# Shaping an antibody against a RelE/ParE toxin

The target is a type II toxin-antitoxin system RelE/ParE family toxin from Spiribacter: MVDIVPWRNAEADLLAIARYTDSAWGEAQRIRYLQQIETTASELARGEGIYRQRDDLYPGVRVRMAGHHYVFCLPQHSGPALILAILHERMDLIAKLNERLD

The starting binder is an antibody Fv: VH: EVQLVESGPALVKPTQTLTLTCSFSGFSLSAAGIEMSWIRQPPGKALEWLALIFDYADESYITYSSSLKTRLTISKDTSKSQVVLTMTNMDPVDTATYYCARVQSIPQDSIYYLDLWGRGTLVTVSS VL: QPVLTQPPSASGTPGQRVTISCSGSSSNIGSHHVSWYQQVPGTAPKLLIYGNNKRPSGVPDRFSGSKSATSASLAISGLQSEDEADYYCAAEDSSGGDEWVFGGGTKLTVL

Co-folded model of the target and the binder:
Amino acid sequence: MVDIVPWRNAEADLLAIARYTDSAWGEAQRIRYLQQIETTASELARGEGIYRQRDDLYPGVRVRMAGHHYVFCLPQHSGPALILAILHERMDLIAKLNERLD
Amino acid sequence: EVQLVESGPALVKPTQTLTLTCSFSGFSLSAAGIEMSWIRQPPGKALEWLALIFDYADESYITYSSSLKTRLTISKDTSKSQVVLTMTNMDPVDTATYYCARVQSIPQDSIYYLDLWGRGTLVTVSS
Amino acid sequence: QPVLTQPPSASGTPGQRVTISCSGSSSNIGSHHVSWYQQVPGTAPKLLIYGNNKRPSGVPDRFSGSKSATSASLAISGLQSEDEADYYCAAEDSSGGDEWVFGGGTKLTVL
């Protein structure tokens, strides 16, 4: 059973990250980078490690940076945690996250 | 070989609008993750950052120097491998060498640096 | 009035070690990585150090960088006459939304 699930366009975020990392650093680095994202998302879902809780963005959202991207994770009372977004640090994070939550 | 070349007018009159072009060779601006900056240096003075443009996920993300943001516009032309800076209402204090530079990063860490600089173009603002 | 403060000049003799400081704040050096640039007069700047202490390919290991709290330092050991140049520190600054800030520059003279 998966302990995390992408919400709406989070799969598209992963595709953008794959293209970005492949273009910037090549296939080997893309693989390592995506593994770092997955590890970060899993740790956020379990409440492990250092992270920020950003109730101002959405109640209970946990946020942590992995490389150049912020991972936004919403744990749930029952069921897998939701990965709301995986956004590059250069983005307008509030604007982009608000688009996902409407 | 990877190169950046700045071009634009050497002389501009006060109040005019400056348009500078940064042309790339040896890599493509259309590749995902390209980040470019403009920096200027008045004669005998320090470097001053102006703007950056970052392409990601088919969108452009732009940041301007907060002190100059009302006068600056940065854009890209992927078909020409160019980044363009526009600066309005030029004044003699804006006389400087203008550089474009590539912003590079390393994998898996939030570390950024200006790894490749153009040769610069001197712009004199004088009546 | 650069955001990062550097001494305006430094000097040394061949073979000596010279250190150039760079002082900032929590919104720049305290929260972001530092890079250093060498500029020979009349030329464009060239990357010397990134990520506080990393050297790009082609930069001699006698150049080193460090960071502590809100300050950074560039050290040049085994000083050579070709090291005579201007040196700038730089970092991103989060007080205004990911701007770059530079130091005022340090003119290094090799005596």

The site combines a helical face, including Tyr20, Trp25 and Gln36, with strands and loops bearing His68, His88, Glu89 and Arg90. Antibody residues carry H: or L: for the heavy or light chain and are numbered sequentially along each. Unprefixed residues are the target's.

All structures and binding effects here come from computation rather than experiment. Each candidate is built from the incumbent, the best design so far, and compared with it.

## CDR-H2 and the Glu89 contact

The first candidate has leucine in place of H:Phe54, arginine in place of H:Ala57 and phenylalanine in place of H:Tyr61. H:Phe54 lies against Tyr20, His88 and Arg90, H:Ala57 grazes Ala16, and H:Tyr61 meets Met91 and Lys96. Predicted binding is far weaker, and no reliable pose emerges. A lost ring, an added bulky charge or a missing hydroxyl could each contribute.

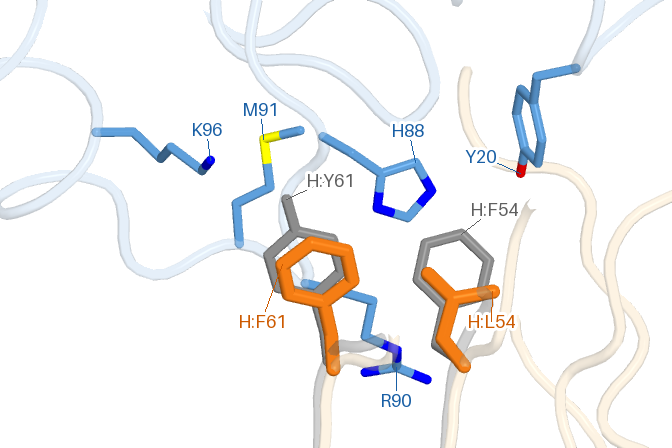
The replacements at H:54 and H:61 overlaid near Tyr20, His88, Arg90, Met91 and Lys96, with old side chains gray, new ones orange and the target blue. Here and below, any dashes link polar atoms that lie close in one sampled model; the text counts only contacts that most of the models share.

Next comes lysine in place of H:Ser110, which hydrogen-bonds to Glu89. This ranks worse. The lysine rests against Met65 and Glu89 without forming a salt bridge, and contacts with Tyr20, Trp25 and Lys96 disappear elsewhere. A short hydroxyl seems to fit better than a long side chain, even one of complementary charge.

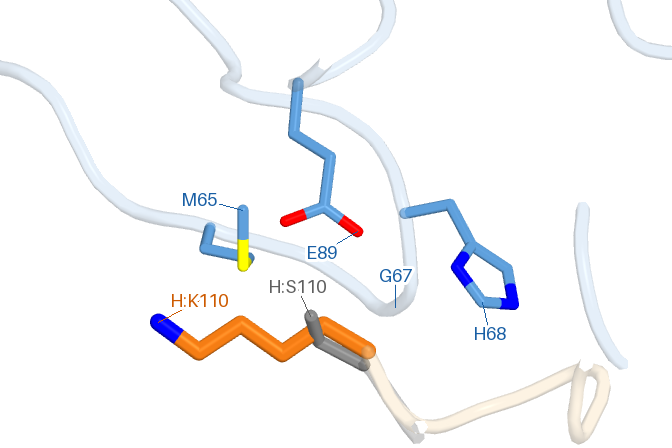
Lysine in place of H:Ser110, with Met65, His68 and Glu89.

## Polar contacts of the third loops

Histidine in place of H:Gln108 is paired with tyrosine in place of H:Ser110, Glu89's partner. The glutamine hydrogen-bonds to Gln36 and the Arg32 backbone while leaning on Tyr33. The pair is expected to reduce affinity sharply. The pose is uncertain, but two rings may struggle to reproduce the original hydrogen-bond geometry.

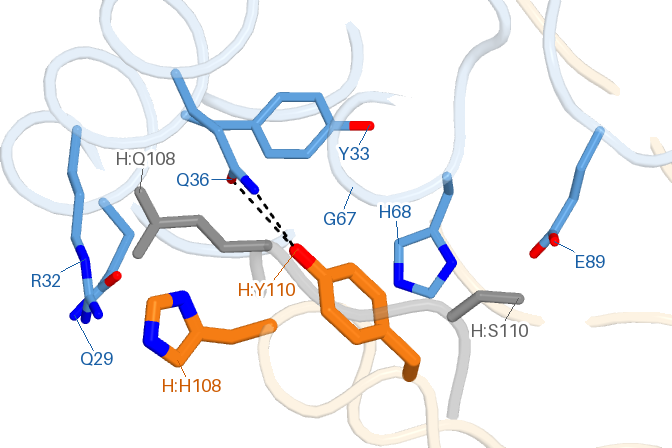
Histidine at H:108 and tyrosine at H:110, with Arg32, Tyr33, Gln36 and Glu89.

Another candidate puts arginine in place of both H:Gln108, with its bonds to Arg32 and Gln36, and L:Glu92, which forms a salt bridge with Arg90. It ranks far worse and cannot be placed with confidence. Both replacements bring positive charge toward a target arginine, so repulsion is plausible at either.

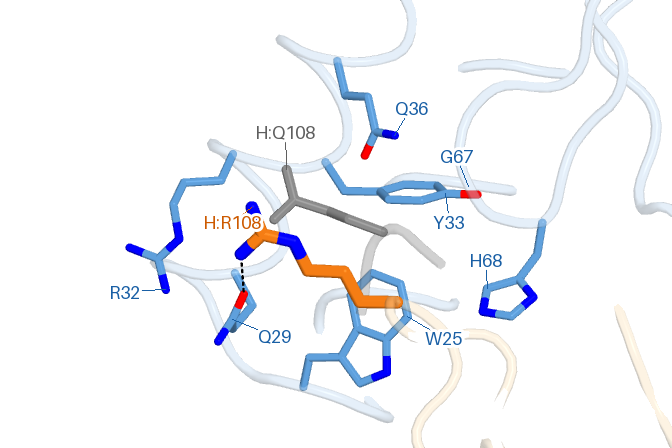
Arginine in place of H:Gln108, with Gln29, Arg32, Tyr33 and Gln36.

## The rings around His88 and Arg90

H:Tyr56 nestles among Tyr20, His69, His88 and Met91 and hydrogen-bonds to His69. Valine in place of this residue and of H:Ser110, beside Glu89, is predicted to bind much worse. The model settles on no dependable arrangement. Valine can supply neither hydrogen bond and would cover less surface than tyrosine, though the two effects cannot be separated.

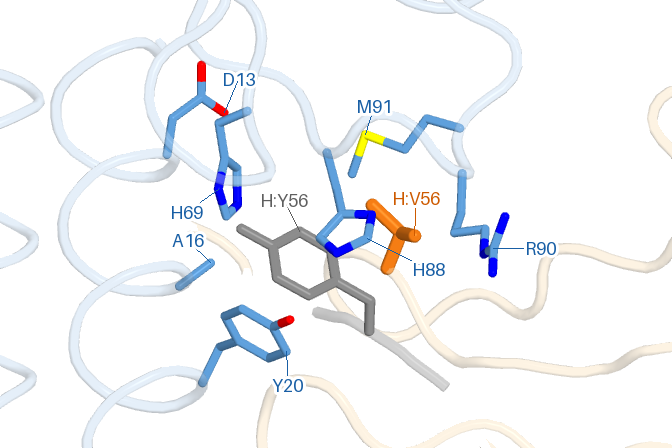
Valine in place of H:Tyr56, overlaid near Tyr20, His69, His88 and Met91.

The next candidate has leucine in place of H:Phe54, methionine in place of H:Tyr56 and isoleucine in place of H:Tyr61, three rings that together span Tyr20 to Lys96. Predicted binding is far weaker. The leucine and methionine keep only His88, while the isoleucine touches His88, Arg90 and Met91. The hydrogen bond to His69 goes, as does the one from H:Ser105 to Trp25. Hydrophobicity alone apparently cannot stand in for this set of flat rings.

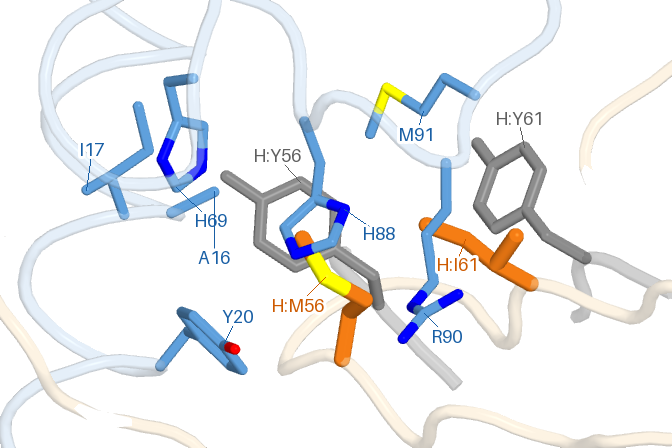
Methionine at H:56 and isoleucine at H:61, with Tyr20, His69, His88, Arg90 and Met91.

H:Tyr112 hydrogen-bonds to His68 and Glu89 and lies against Arg90, the salt-bridge partner of L:Glu92. Lysine in place of H:Tyr112, with arginine in place of L:Glu92, ranks far worse. There is no trustworthy pose, but trading a ring and an acid for two positive charges probably makes poor surroundings for Arg90.

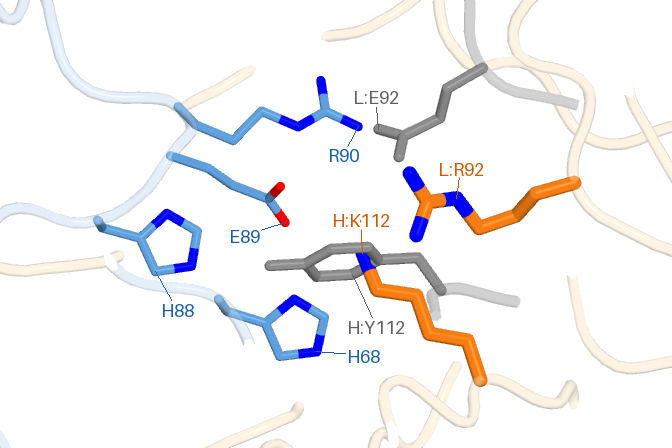
Lysine at H:112 and arginine at L:92, with His68, His88, Glu89 and Arg90.

## The CDR-H3 tip and the helical face

Now comes asparagine in place of H:Pro107, which sits against Trp25 and Gln29. This single replacement is expected to reduce affinity greatly, and it leaves the pose unresolved. Proline likely both stiffens the loop and offers the tryptophan a compact nonpolar surface.

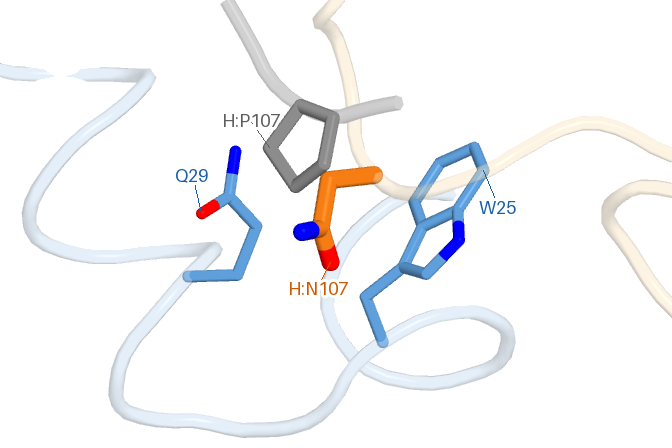
Asparagine in place of H:Pro107, with Trp25 and Gln29.

The following candidate has aspartate in place of H:Ala31, valine in place of H:Leu52 and arginine in place of H:Asp109. The first two old residues only brush Ser23 and Arg90, respectively, while the third bonds to His68 through its backbone. It is predicted to bind far worse, with no convincing pose. Those modest contacts do not explain the loss, although the charge reversal at H:109 is one possibility.

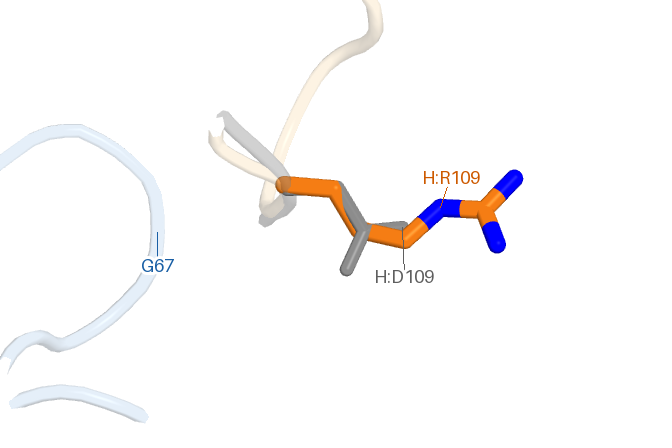
Arginine in place of H:Asp109, near Gly67.

Leucine in place of H:Ala32, whose backbone bonds to Ser23, accompanies histidine in place of H:Pro107, the neighbour of Trp25 and Gln29. The combination ranks worse. The histidine keeps both neighbours, adds Thr21 and Tyr33, and hydrogen-bonds to Gln29 and, by its backbone, His68. However, the leucine trades the Ser23 bond for contact with Ala24, and other residues lose contacts with Tyr20, Trp25 and Gln36. The added bulk may unseat the surrounding loops.

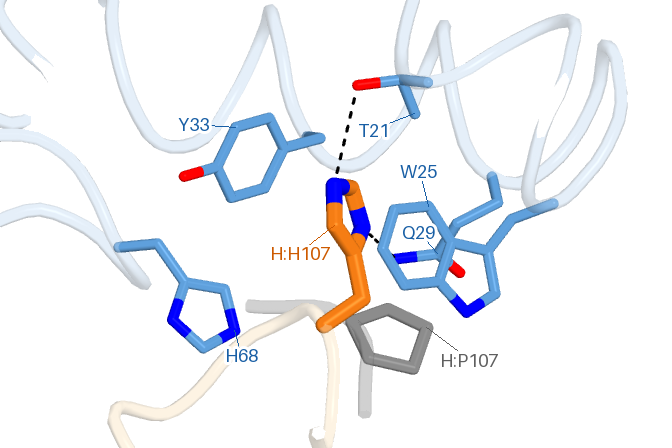
Histidine in place of H:Pro107, with Thr21, Trp25, Gln29, Tyr33 and His68.

## CDR-H1 and the His68 contacts

Next is glycine in place of H:Ala32, again the backbone partner of Ser23. Predicted binding is stronger, and this candidate becomes the incumbent. The Ser23 bond persists, so the contacts do not account for the gain. Less bulk or more backbone freedom may let the loop settle against the helix.

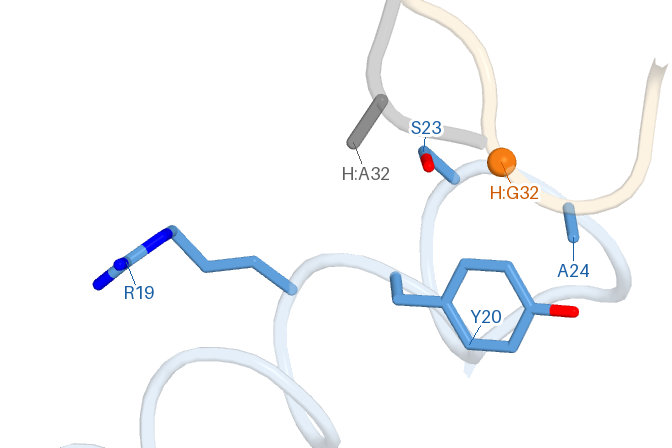
Glycine in place of H:Ala32, with Tyr20, Ser23 and Ala24.

Proline in place of H:Gly33 comes with aspartate in place of L:His33. The glycine skims Tyr20 and Ala24, and the histidine has no lasting target contact. The pair ranks better, and both are carried forward. Neither new residue steadily touches the target, but H:Ile34 now meets Tyr20 and Ala24, while H:Gly32 loses its Ser23 bond. A shifted loop or altered overall charge could be responsible.

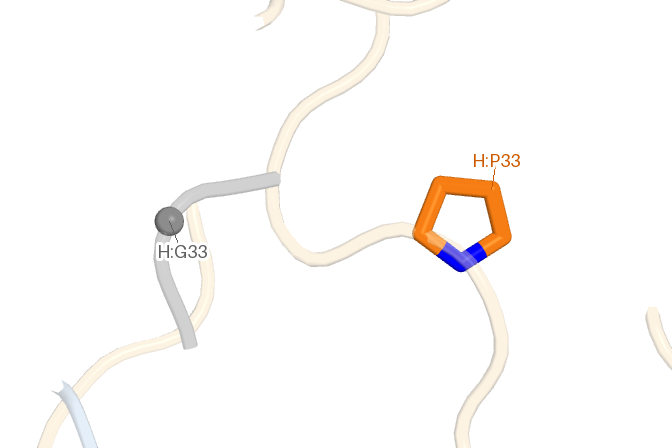
Proline in place of H:Gly33, with the previous binder overlaid and no target residue near enough to draw.

With glutamate in place of H:Asp109, whose backbone bonds to His68, predicted binding is essentially unchanged, and the incumbent stays. The bond survives, as one would expect for a main-chain contact when the side chain merely lengthens and keeps its charge.

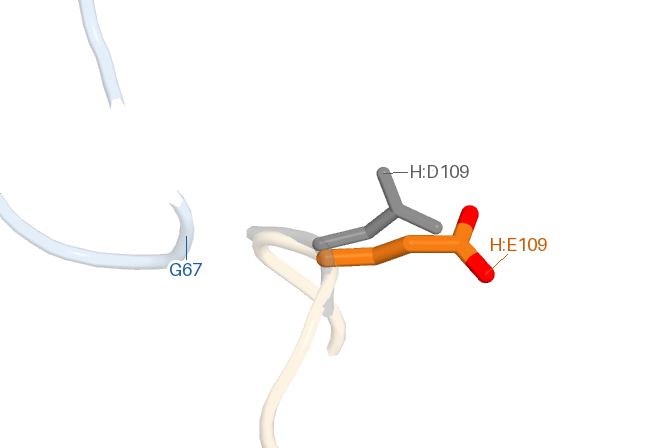
Glutamate in place of H:Asp109, near Gly67.

Glutamate in place of H:Asp109, beside His68, is then joined by glycine in place of H:Pro33 and glutamine in place of H:Ser105. The proline has no steady contact, and the serine's backbone bonds to Trp25. This is expected to enhance affinity, and all three enter the incumbent.

H:Gln105 lies against Trp25 and His68 and hydrogen-bonds to the latter, while H:Glu109 keeps its backbone bond. The restored H:Gly33 bonds through its backbone to Tyr20, and H:Ala31 does likewise to Ser23 and Ala24. H:Tyr61 gains contact with Arg90, while H:Ile34 and H:Glu35 lose some packing. Since glutamate alone was neutral, the glutamine's reach or the rearranged CDR-H1 probably matters more, though neither is isolated.

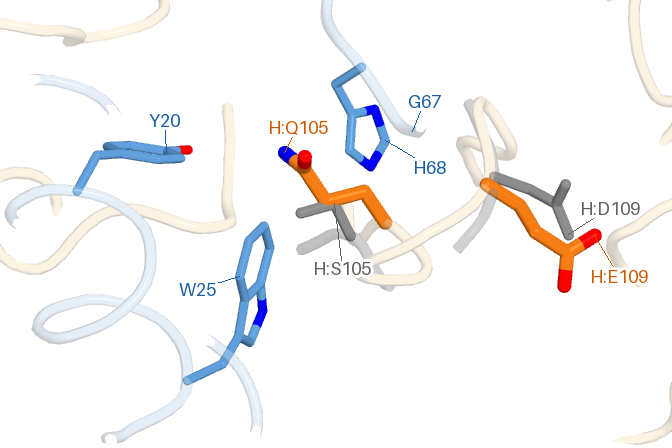
Glutamine at H:105 and glutamate at H:109, with Tyr20, Trp25, Gly67 and His68.

## The Tyr20 and His69 patch

Arginine in place of H:Tyr56 changes the residue that contacts Tyr20, His88 and Met91 and hydrogen-bonds to His69. The candidate ranks far worse and yields no credible pose, so the incumbent stands. As with valine and methionine, the likely shortcoming is the missing combination of a broad ring and a well-placed hydroxyl.

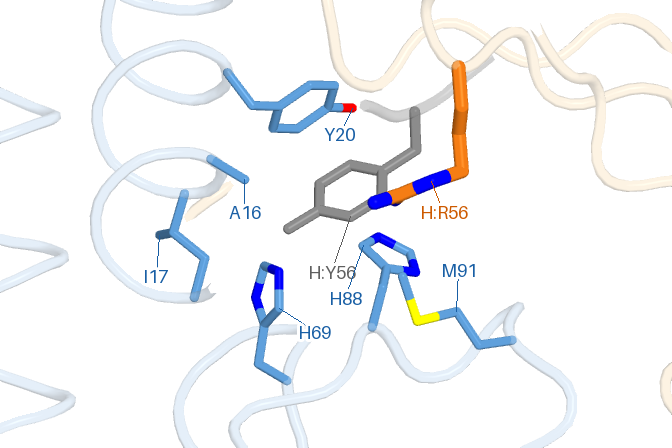
Arginine in place of H:Tyr56, overlaid near Tyr20, His69, His88 and Met91.

## The whole interface

The best design differs from the start by H:Gly32, H:Gln105, H:Glu109 and L:Asp33. It is predicted to bind far better, with a confidently modelled interface.

Its sequence is: VH: EVQLVESGPALVKPTQTLTLTCSFSGFSLSAGGIEMSWIRQPPGKALEWLALIFDYADESYITYSSSLKTRLTISKDTSKSQVVLTMTNMDPVDTATYYCARVQQIPQESIYYLDLWGRGTLVTVSS VL: QPVLTQPPSASGTPGQRVTISCSGSSSNIGSHDVSWYQQVPGTAPKLLIYGNNKRPSGVPDRFSGSKSATSASLAISGLQSEDEADYYCAAEDSSGGDEWVFGGGTKLTVL

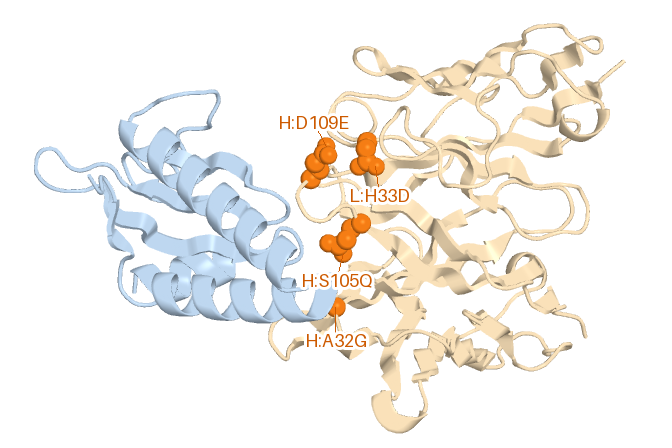
The final complex, with the target pale blue, the binder pale orange and side chains that differ from the start as orange spheres.

## What this target wants

The predictions favor an aromatic platform of H:Phe54, H:Tyr56 and H:Tyr61 over Tyr20, His88, Arg90 and Met91, with the clearest evidence for tyrosine at H:56. They also favor keeping acids opposite the target's positive charges: H:Glu35 and L:Glu92 at Arg90, and H:Glu59 at Lys96. Support for these is less direct, since only L:Glu92 was changed, and never alone.

In CDR-H3, the preferred pattern is proline at H:107 against Trp25, glutamines at H:105 and H:108 reaching His68 and Gln36, and hydroxyls from H:Ser110 and H:Tyr112 for Glu89. Either acid serves at H:109. In CDR-H1, glycine at H:32 is favored, in a loop that meets the helix through its backbone.

The predictions argue against removing the rings, giving up H:Pro107 or enlarging H:Ser110. Added positive charge also looks risky, as every candidate that introduces lysine or arginine ranks worse.